The target is an exosome protein from Candidatus Woesearchaeota, possibly a single domain of it.

Target sequence: MKLFANNVSLRVFVKEGEDKAKIIETLKSLVSLDLTREKLKIKQDTSGCLKLSPITICTIELIKRRHVHMFLESLFSKFTSEQIQKLFDQAESRLDDQCFFFIRLDKERLMGDEYWITDGGDCFHIRISIAAFPAHKERAISVVREMLEFYNTR

Starting binder sequence: NEEEKEEKLVKLIKEFAKEVEKVFKKNKDAEDEVFEIIKKYFKKLKEEVGVSPEKAKKELVLQLAVVAEKYDGWSTVDQAKERLDKLLKQ

Here is the predicted structure of the unmutated complex.
Amino acid sequence: MKLFANNVSLRVFVKEGEDKAKIIETLKSLVSLDLTREKLKIKQDTSGCLKLSPITICTIELIKRRHVHMFLESLFSKFTSEQIQKLFDQAESRLDDQCFFFIRLDKERLMGDEYWITDGGDCFHIRISIAAFPAHKERAISVVREMLEFYNTR
Amino acid sequence: NEEEKEEKLVKLIKEFAKEVEKVFKKNKDAEDEVFEIIKKYFKKLKEEVGVSPEKAKKELVLQLAVVAEKYDGWSTVDQAKERLDKLLKQ
């Protein structure tokens, strides 16, 4: 089986006054894996400075090949053909110099079970480490497009 | 006193956030510039506020992640954190 991604990182910010339990529930649903069975944990990092608005960053890392595959299969199955085409067309602009590919899902909409790709900051962040060998951006663009075609076949 | 230390901490963290945001506006992959700013404020937090190296690292890395979120700067944050970790090991 061809490897498209080395790992996936998911991240969401919980601002003061937001429903943390609901946001964490939504993050678990996005991952689409039984976290307990798979021995995965959501890491929570909260600011220690009391006078700044408290922000908690919830992060989960998927590093096993099976976890990455299951997540990507689930994720891309939720997108419309138009959304997949958008990611395909924007492959270069969504890649950084370290071959990470970024997708942002609108936070409020995802909490309501709607997968909406956004460029806004109030979102669930998905960072996909693209398995480009060699690790050049041009190769990573090609791998991203192959990945999108692979998971879009159904 | 403790209140004065927290006020100094907040002030420095806000200044740090402003400096790194200026860098991210120009280039989200400007790891070297971001790291130089981290080193600057790591030293300021230790010397001017008196926080431990671990607390200084935690506050700076967390705030860096907050700023970077707006600019897709995740990889720059990870690289800067790794370089800071290496400095702490010496």
């Amino acid at each position: 089986m061809k490897l498209f991604a080395n790992n996936v990182s998911l991240r969401v910010f919980v601002k003061e006054g937001e429903d943390k339990a609901k946001i964490i529930e939504t993050l678990k649903s996005l991952v689409s894996l039984d976290l307990t069975r798979e021995k995965l944990k959501i890491k929570q990092d909260t600011s220690g400075c009391l006078k700044l608005s408290p922000i908690t960053i919830c992060t989960i890392e998927l590093i096993k090949r099976r976890h990455v595959h299951m997540f990507l299969e689930s994720l891309f199955s939720k997108f419309t053909s138009e959304q997949i085409q958008k990611l395909f067309d924007q492959a270069e602009s969504r890649l950084d110099d370290q071959c990470f590919f970024f997708i942002r899902l609108d936070k409020e909409r995802l909490m309501g079970d709607e997968y909406w790709i956004t460029d806004g900051g109030d979102c669930f962040h998905i960072r996909i480490s693209i398995a480009a060998f060699p690790a050049h951006k041009e190769r990573a663009i090609s791998v991203v497009r192959e990945m999108l075609e692979f998971y879009n076949t159904r | 006193n403790e209140e004065e230390k927290e006020e100094k901490l907040v002030k420095l963290i806000k200044e740090f956030a402003k400096e790194v945001e200026k860098v991210f506006k120009k280039n989200k992959d400007a790891e070297d510039e971001v790291f130089e700013i981290i080193k600057k404020y790591f030293k300021k937090l230790k010397e001017e506020v008196g926080v431990s190296p671990e607390k200084a690292k935690k506050e700076l890395v967390l705030q860096l992640a907050v700023v970077a979120e707006k600019y897709d700067g995740w990889s720059t944050v990870d690289q800067a954190k790794e370089r800071l970790d290496k400095l702490l090991k010496q």

All structures and binding outcomes here come from computer prediction, and none has been measured in an experiment.

Problem: The starting binder is the first template, meaning the best design so far. What does E7N, in its helix 1, do?

Solution: Predicted binding is essentially unchanged. The salt bridge from E7 to the target's K51 becomes a hydrogen bond from N7, so a neutral polar partner seems to serve this lysine about as well. The template keeps E7.

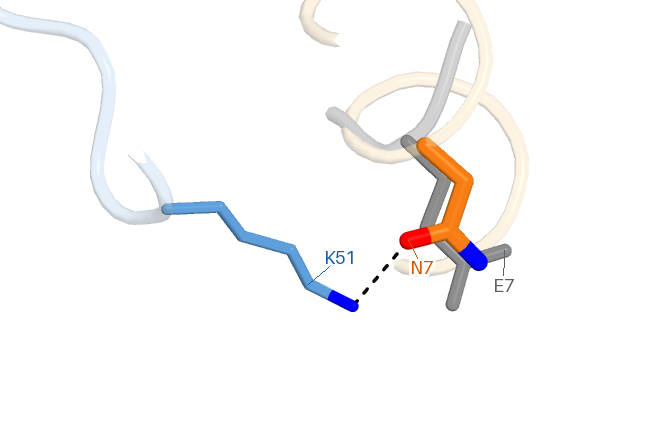
E7N beside the target's K51, with the old side chain in gray, the new one in orange and the target in blue. Dashes in these pictures mark polar contacts in a single prediction; the text goes by what most predictions agree on, which may be fewer bonds.

Problem: How does the mutant E59D + S75H, edited in helices 3 and 4, compare with the template?

Solution: The modelled interaction gets weaker. In the template, E59 hydrogen-bonds to the backbone of target G48, while S75 hydrogen-bonds to target D96 and lies against F100. The mutant cannot be placed reliably, so its contacts are unknown. Aspartate may be too short or histidine too bulky, but the two effects cannot be separated. Both edits are dropped.

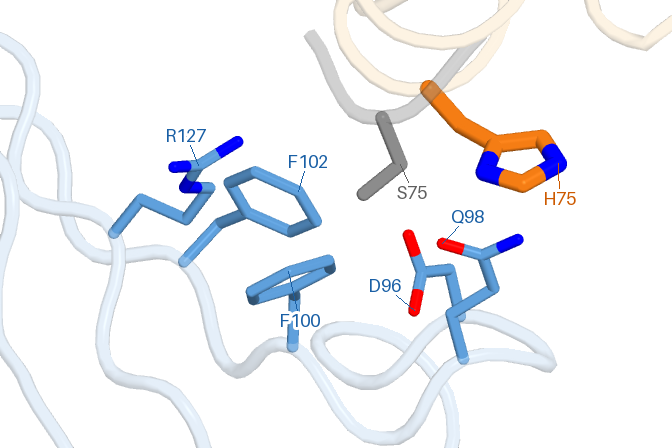
S75H with target residues D96, Q98, F100, F102 and R127.

Problem: What follows from E3D + K70R + Q79N, in helix 1, a loop and helix 4?

Solution: The combination is predicted to diminish binding. Binder E3 and K70 only graze the target's K51 and R104, respectively, whereas Q79 hydrogen-bonds to its Q98. Each edit is chemically conservative, yet the mutant's position on the target is uncertain and no single edit can be blamed. The template stands.

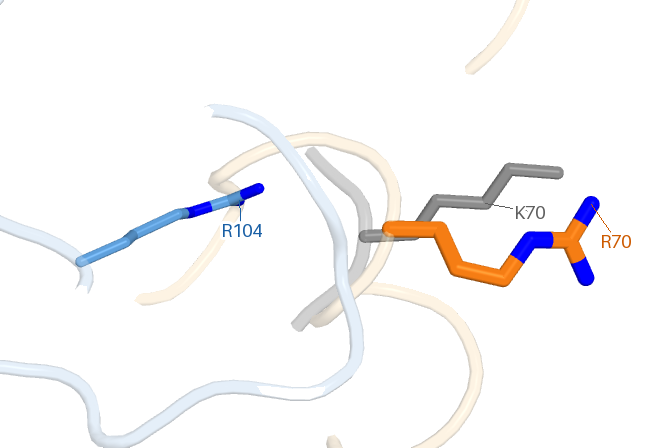
K70R near the target's R104.

Problem: What happens with K28R + K55F, in a loop and helix 3?

Solution: Predicted binding is greatly improved. Both lysines made only glancing contact. R28 now hydrogen-bonds to the backbone of target S93 and L95 and rests on D96, despite the like charge of K137 nearby. F55 lies against target G48.

Arginine's guanidinium group is well suited to bridging backbone carbonyls, and a glycine leaves a surface that a flat ring can cover. Either edit or both may account for the gain, which comes even though binder E7 loses its salt bridge. This mutant becomes the template.

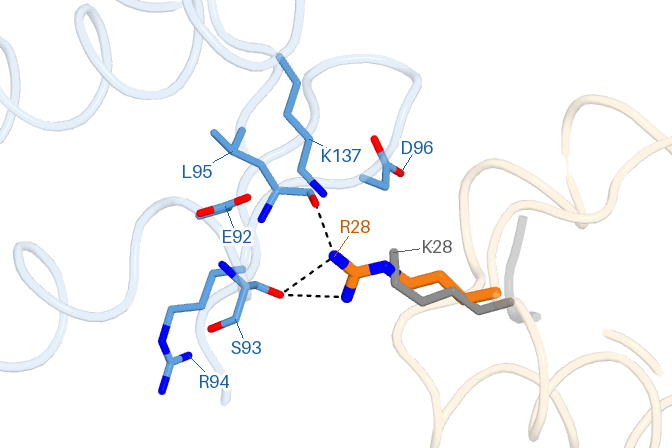
K28R with target residues E92 to D96 and K137.

Problem: How does the binder fare with D29T + E59L, in a loop and helix 3?

Solution: The modelled interaction gets much weaker. T29 hydrogen-bonds to target D97, but lacks the packing and backbone bond that D29 had there. Leucine cannot make E59's hydrogen bonds to target S47 and G48, and only brushes C49 and L52. Binder E6 also loses its bonds to the backbone of target L50 and K51. The loss of polar anchors is a plausible cause, though each edit's share is unknown. Neither is kept.

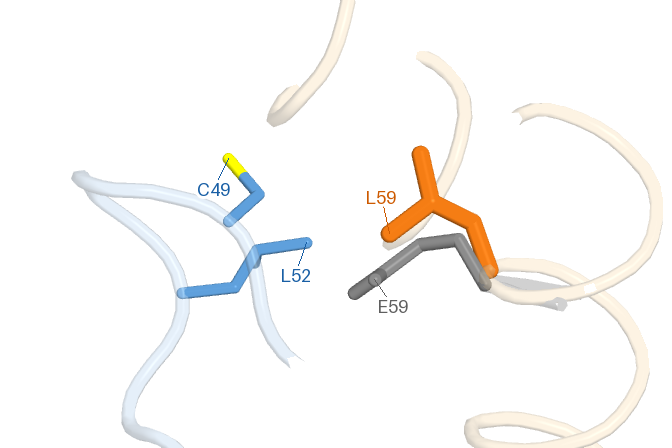
E59L near target C49 and L52, with the old binder laid onto the new pose.

Problem: What is the effect of L62I, in helix 3?

Solution: It is predicted to be harmless, with no clear benefit. Like leucine, isoleucine sits against target D45, T46 and S47, and it also reaches I57. Binder K58 gains a hydrogen bond to the target's T46 backbone, while E6 and E59 lose hydrogen bonds, so the changes may cancel. L62 stays.

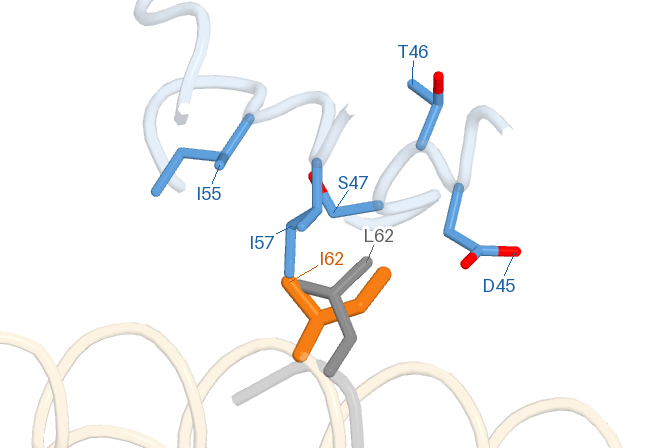
L62I with target residues D45, T46, S47, I55 and I57.

Problem: What does S75A, in helix 4, do to the template?

Solution: Predicted binding is sharply reduced. The serine hydroxyl bonds to target D96, and the residue nestles against Q98 and F100. Alanine has no hydroxyl and hardly meets D96. Binder R28 also loses its hold on target S93, L95 and D96, suggesting that the serine helps position this whole loop of the target. The edit is discarded.

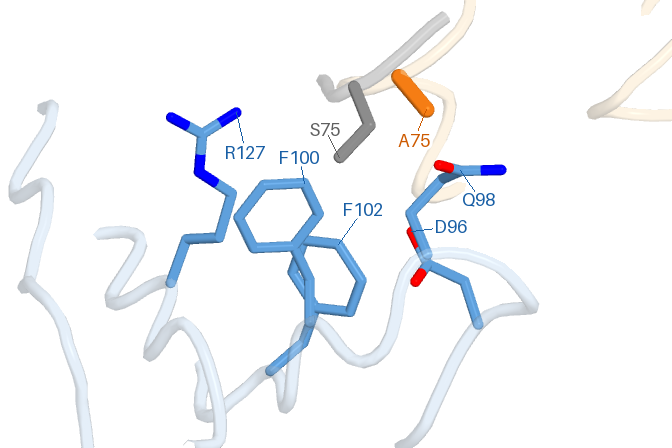
S75A with target residues D96, Q98, F100, F102 and R127.

Problem: How does E69Q, in helix 3, affect the interaction?

Solution: It is predicted to boost binding. Both side chains lie against target F13 and G121. Glutamine gives up glutamate's hydrogen bonds to target H125 and R104, but makes new ones to R11 and the G121 backbone, and touches C123. Binder D72 takes over the bond to H125. An amide can donate a hydrogen bond to a backbone carbonyl, which a carboxylate cannot, and losing the charge may help near the target's D122. The template now carries Q69.

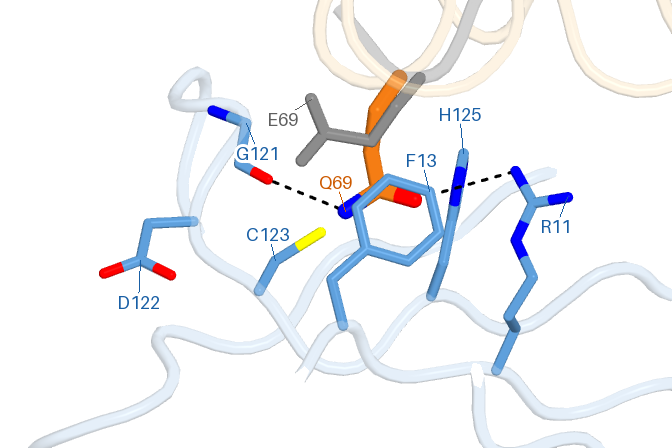
E69Q with target residues R11, F13, G121, D122, C123 and H125.

Problem: What does L62I do in the template containing Q69?

Solution: Predicted binding is improved. Here L62 touches target S47, I55 and I57, and I62 exchanges I55 for T46. Binder V66 picks up I55, and E59 settles against S47. The differently branched side chain may let helix 3 fit this strand better. Since the same edit was neutral earlier, its value appears to depend on the surrounding residues. I62 is carried forward.

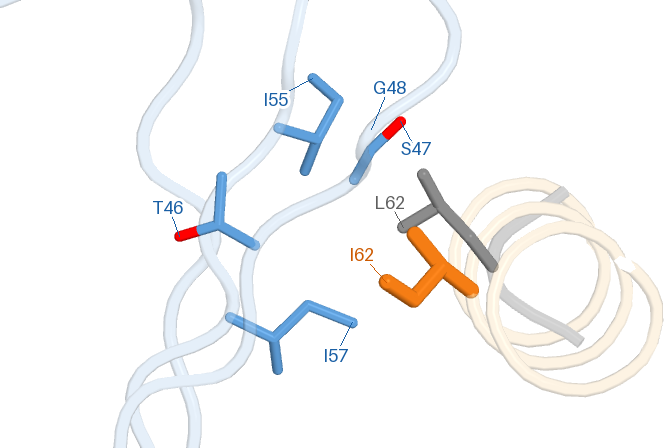
L62I with target residues T46, S47, G48, I55 and I57.

Problem: With Q69 and I62 in place, what comes of S75A?

Solution: The edit is predicted to be harmful. Alanine keeps the contact with target F100 but loses serine's hydrogen bonds to D96 and R127, and binder D29 no longer rests on D96. The penalty is smaller than before, but both results point to the hydroxyl as the useful feature. S75 remains.

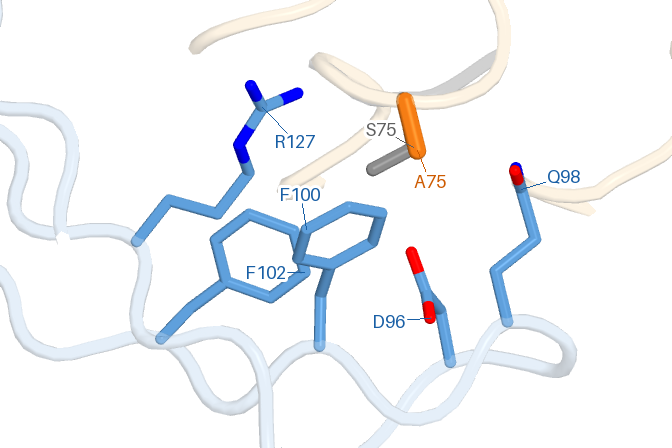
S75A in the updated template, with target D96, Q98, F100, F102 and R127.

Problem: How does I13H, in helix 1, compare?

Solution: The modelled interaction stays about as strong. Histidine leans on target L52 just as isoleucine does, so this contact seems not to need a purely hydrophobic side chain. Binder E59 loses its hydrogen bond to target S47 at no evident net cost. The template keeps I13.

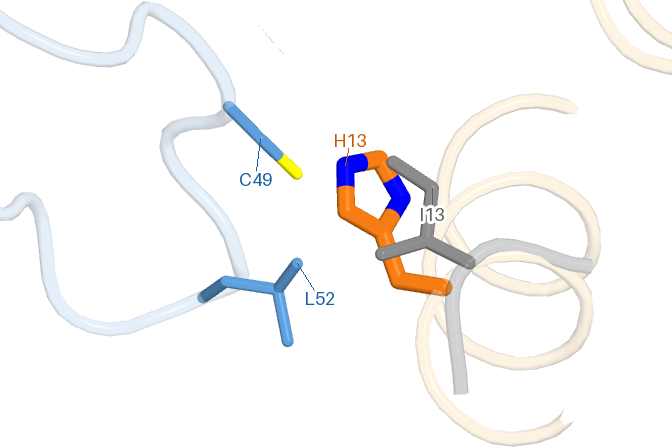
I13H near target residues C49 and L52.

Problem: What is the result of E6D + F55Y, in helices 1 and 3?

Solution: Predicted binding is effectively unchanged. D6 still lies against target K51 and adds a salt bridge to it, while the ring at binder position 55 moves from target G48 to C49. E59 again loses its bond to target S47. Each edit preserves its residue's character, acidic or aromatic, which may be why the pair is tolerated. Neither is adopted.

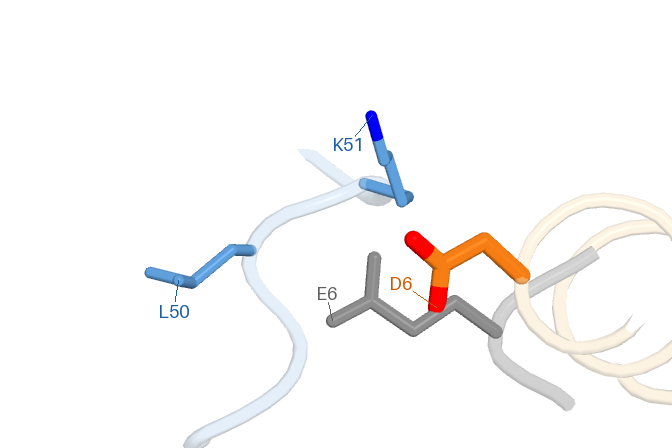
E6D beside target residues L50 and K51.

Problem: What happens when helix 3 receives Q69Y?

Solution: It is predicted to diminish binding severely. Tyrosine still hydrogen-bonds to target R11 and touches F13 and H125, but glutamine's contacts with G121 and C123 disappear. Binder D29 also loses its packing on target D96, and I62 on I57. The ring is probably too large for this site and shifts the binder. The template is retained.

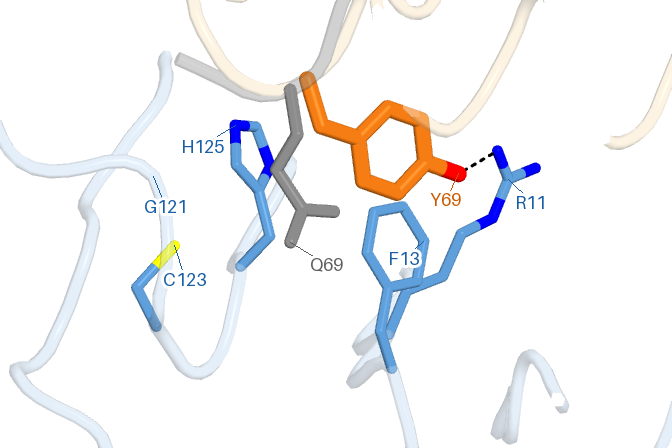
Q69Y with target residues R11, F13, G121, C123 and H125.

Problem: How does the mutant L9I + V10A + Q69A, edited in helices 1 and 3, perform?

Solution: The modelled interaction gets stronger. I9 keeps leucine's contact with target C49, and A10 keeps valine's with K51 and L52. A69 loses glutamine's hydrogen bonds but still sits against target F13 and G121. Along helix 1, E3 gains a salt bridge to target K51, E6 bonds to the L50 backbone and E7 packs against K51.

Smaller side chains may let the helices seat more closely, though no single edit can be credited. The glutamine's bonds are dispensable in this combination. All three edits enter the template.

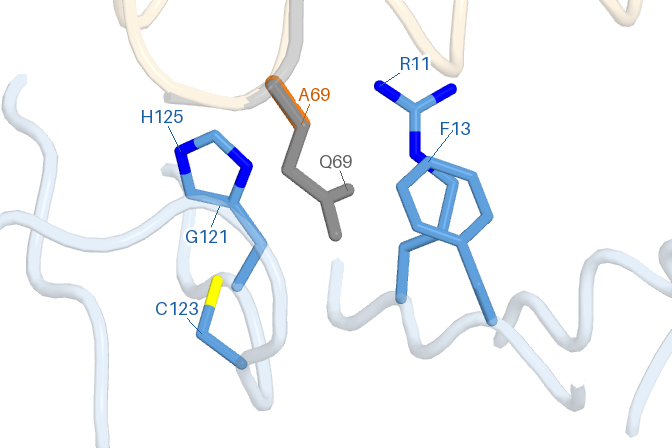
Q69A with target residues R11, F13, G121, C123 and H125.

Problem: What does K70G, in the loop after helix 3, do?

Solution: Predicted binding is reduced. The residue's backbone hydrogen bond to target R104 survives, and binder A69 adds another, while I13 loses touch with target C49. These contacts do not readily explain the result. Glycine may make the loop too flexible. K70 is kept.

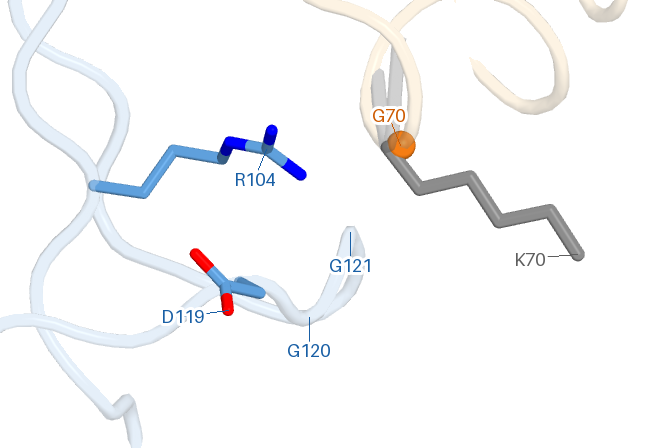
K70G with target residues R104, D119, G120 and G121.

Problem: What is the effect of the loop edit D29R?

Solution: The modelled interaction gets far weaker. D29 sits close to the like charges of target D96 and D97, yet packs against both and bonds to the D97 backbone. Arginine forms a salt bridge with D96 and touches Q98, but abandons D97. The neighboring R28 loses its bond to target L95 and its packing on D96. The fit of the two loops seems to matter more than matching charges, so D29 stays.

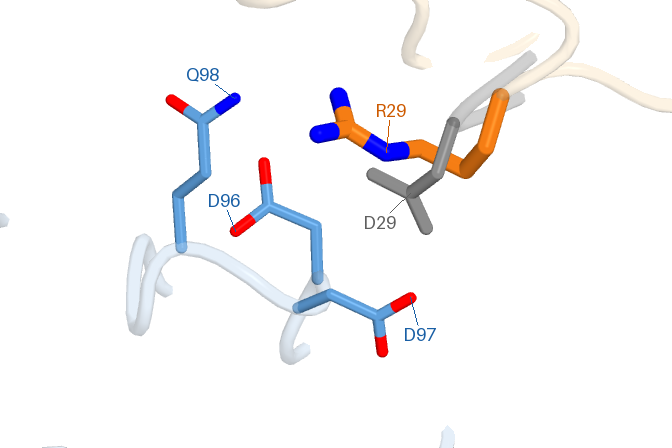
D29R with target residues D96, D97 and Q98.

Problem: What does L88I, in helix 4, change?

Solution: Predicted binding remains about the same. Neither side chain has any lasting contact with the target, and one hydrophobic residue replaces another of equal size. The template keeps L88.

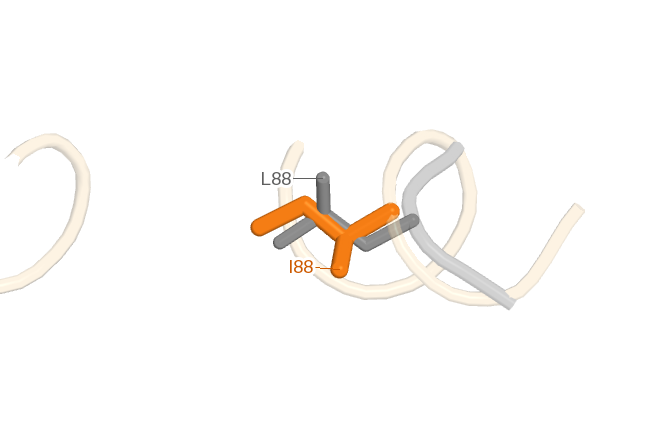
L88I, with no target residue close enough to be drawn.

The best design overall is the template produced by L9I + V10A + Q69A. Relative to the start it carries L9I + V10A + K28R + K55F + L62I + E69A. Its predicted binding is much stronger, and its interface is modelled with confidence.

Final binder sequence: NEEEKEEKIAKLIKEFAKEVEKVFKKNRDAEDEVFEIIKKYFKKLKEEVGVSPEFAKKELVIQLAVVAAKYDGWSTVDQAKERLDKLLKQ

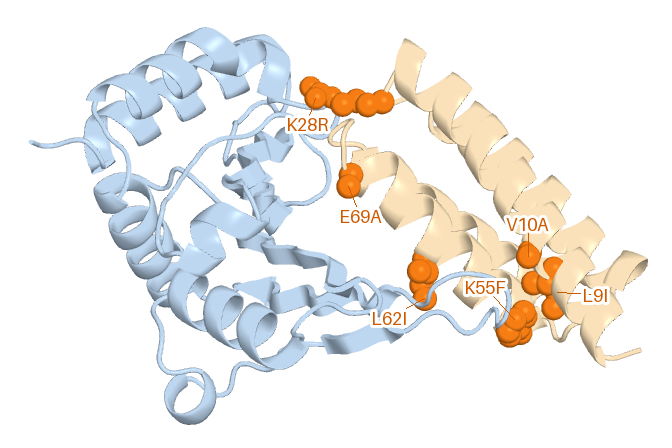
The final complex, with the target in pale blue, the binder in pale orange and the side chains that differ from the start as orange spheres.

At the target's S93 to D97 segment, the predictions favor a binder with R28 and D29 bonding to the backbone and a small hydroxyl side chain, S75, bonding to D96. Along target D45 to I57, they favor I62 for packing, an aromatic ring at binder position 55 and the polar E59, although R28, F55 and E59 were only tested alongside other edits. The target's C49 to L52 loop accepts varied side chains at binder positions 9, 10 and 13, with acidic residues around its K51.

Against target F13 and G121, the predictions favor an uncharged residue of modest size at binder position 69, such as glutamine or alanine. Binder W74 covers the target's strands around R11, F102 and H125, flanked by salt bridges from D72 to target R104 and from D78 to target R127. These look central but were never edited. The changes to avoid in the binder, on these predictions, are a bulky ring at 69, removal of the hydroxyl at 75, glycine at 70 and a charge reversal at 29, however attractive the new salt bridge looks.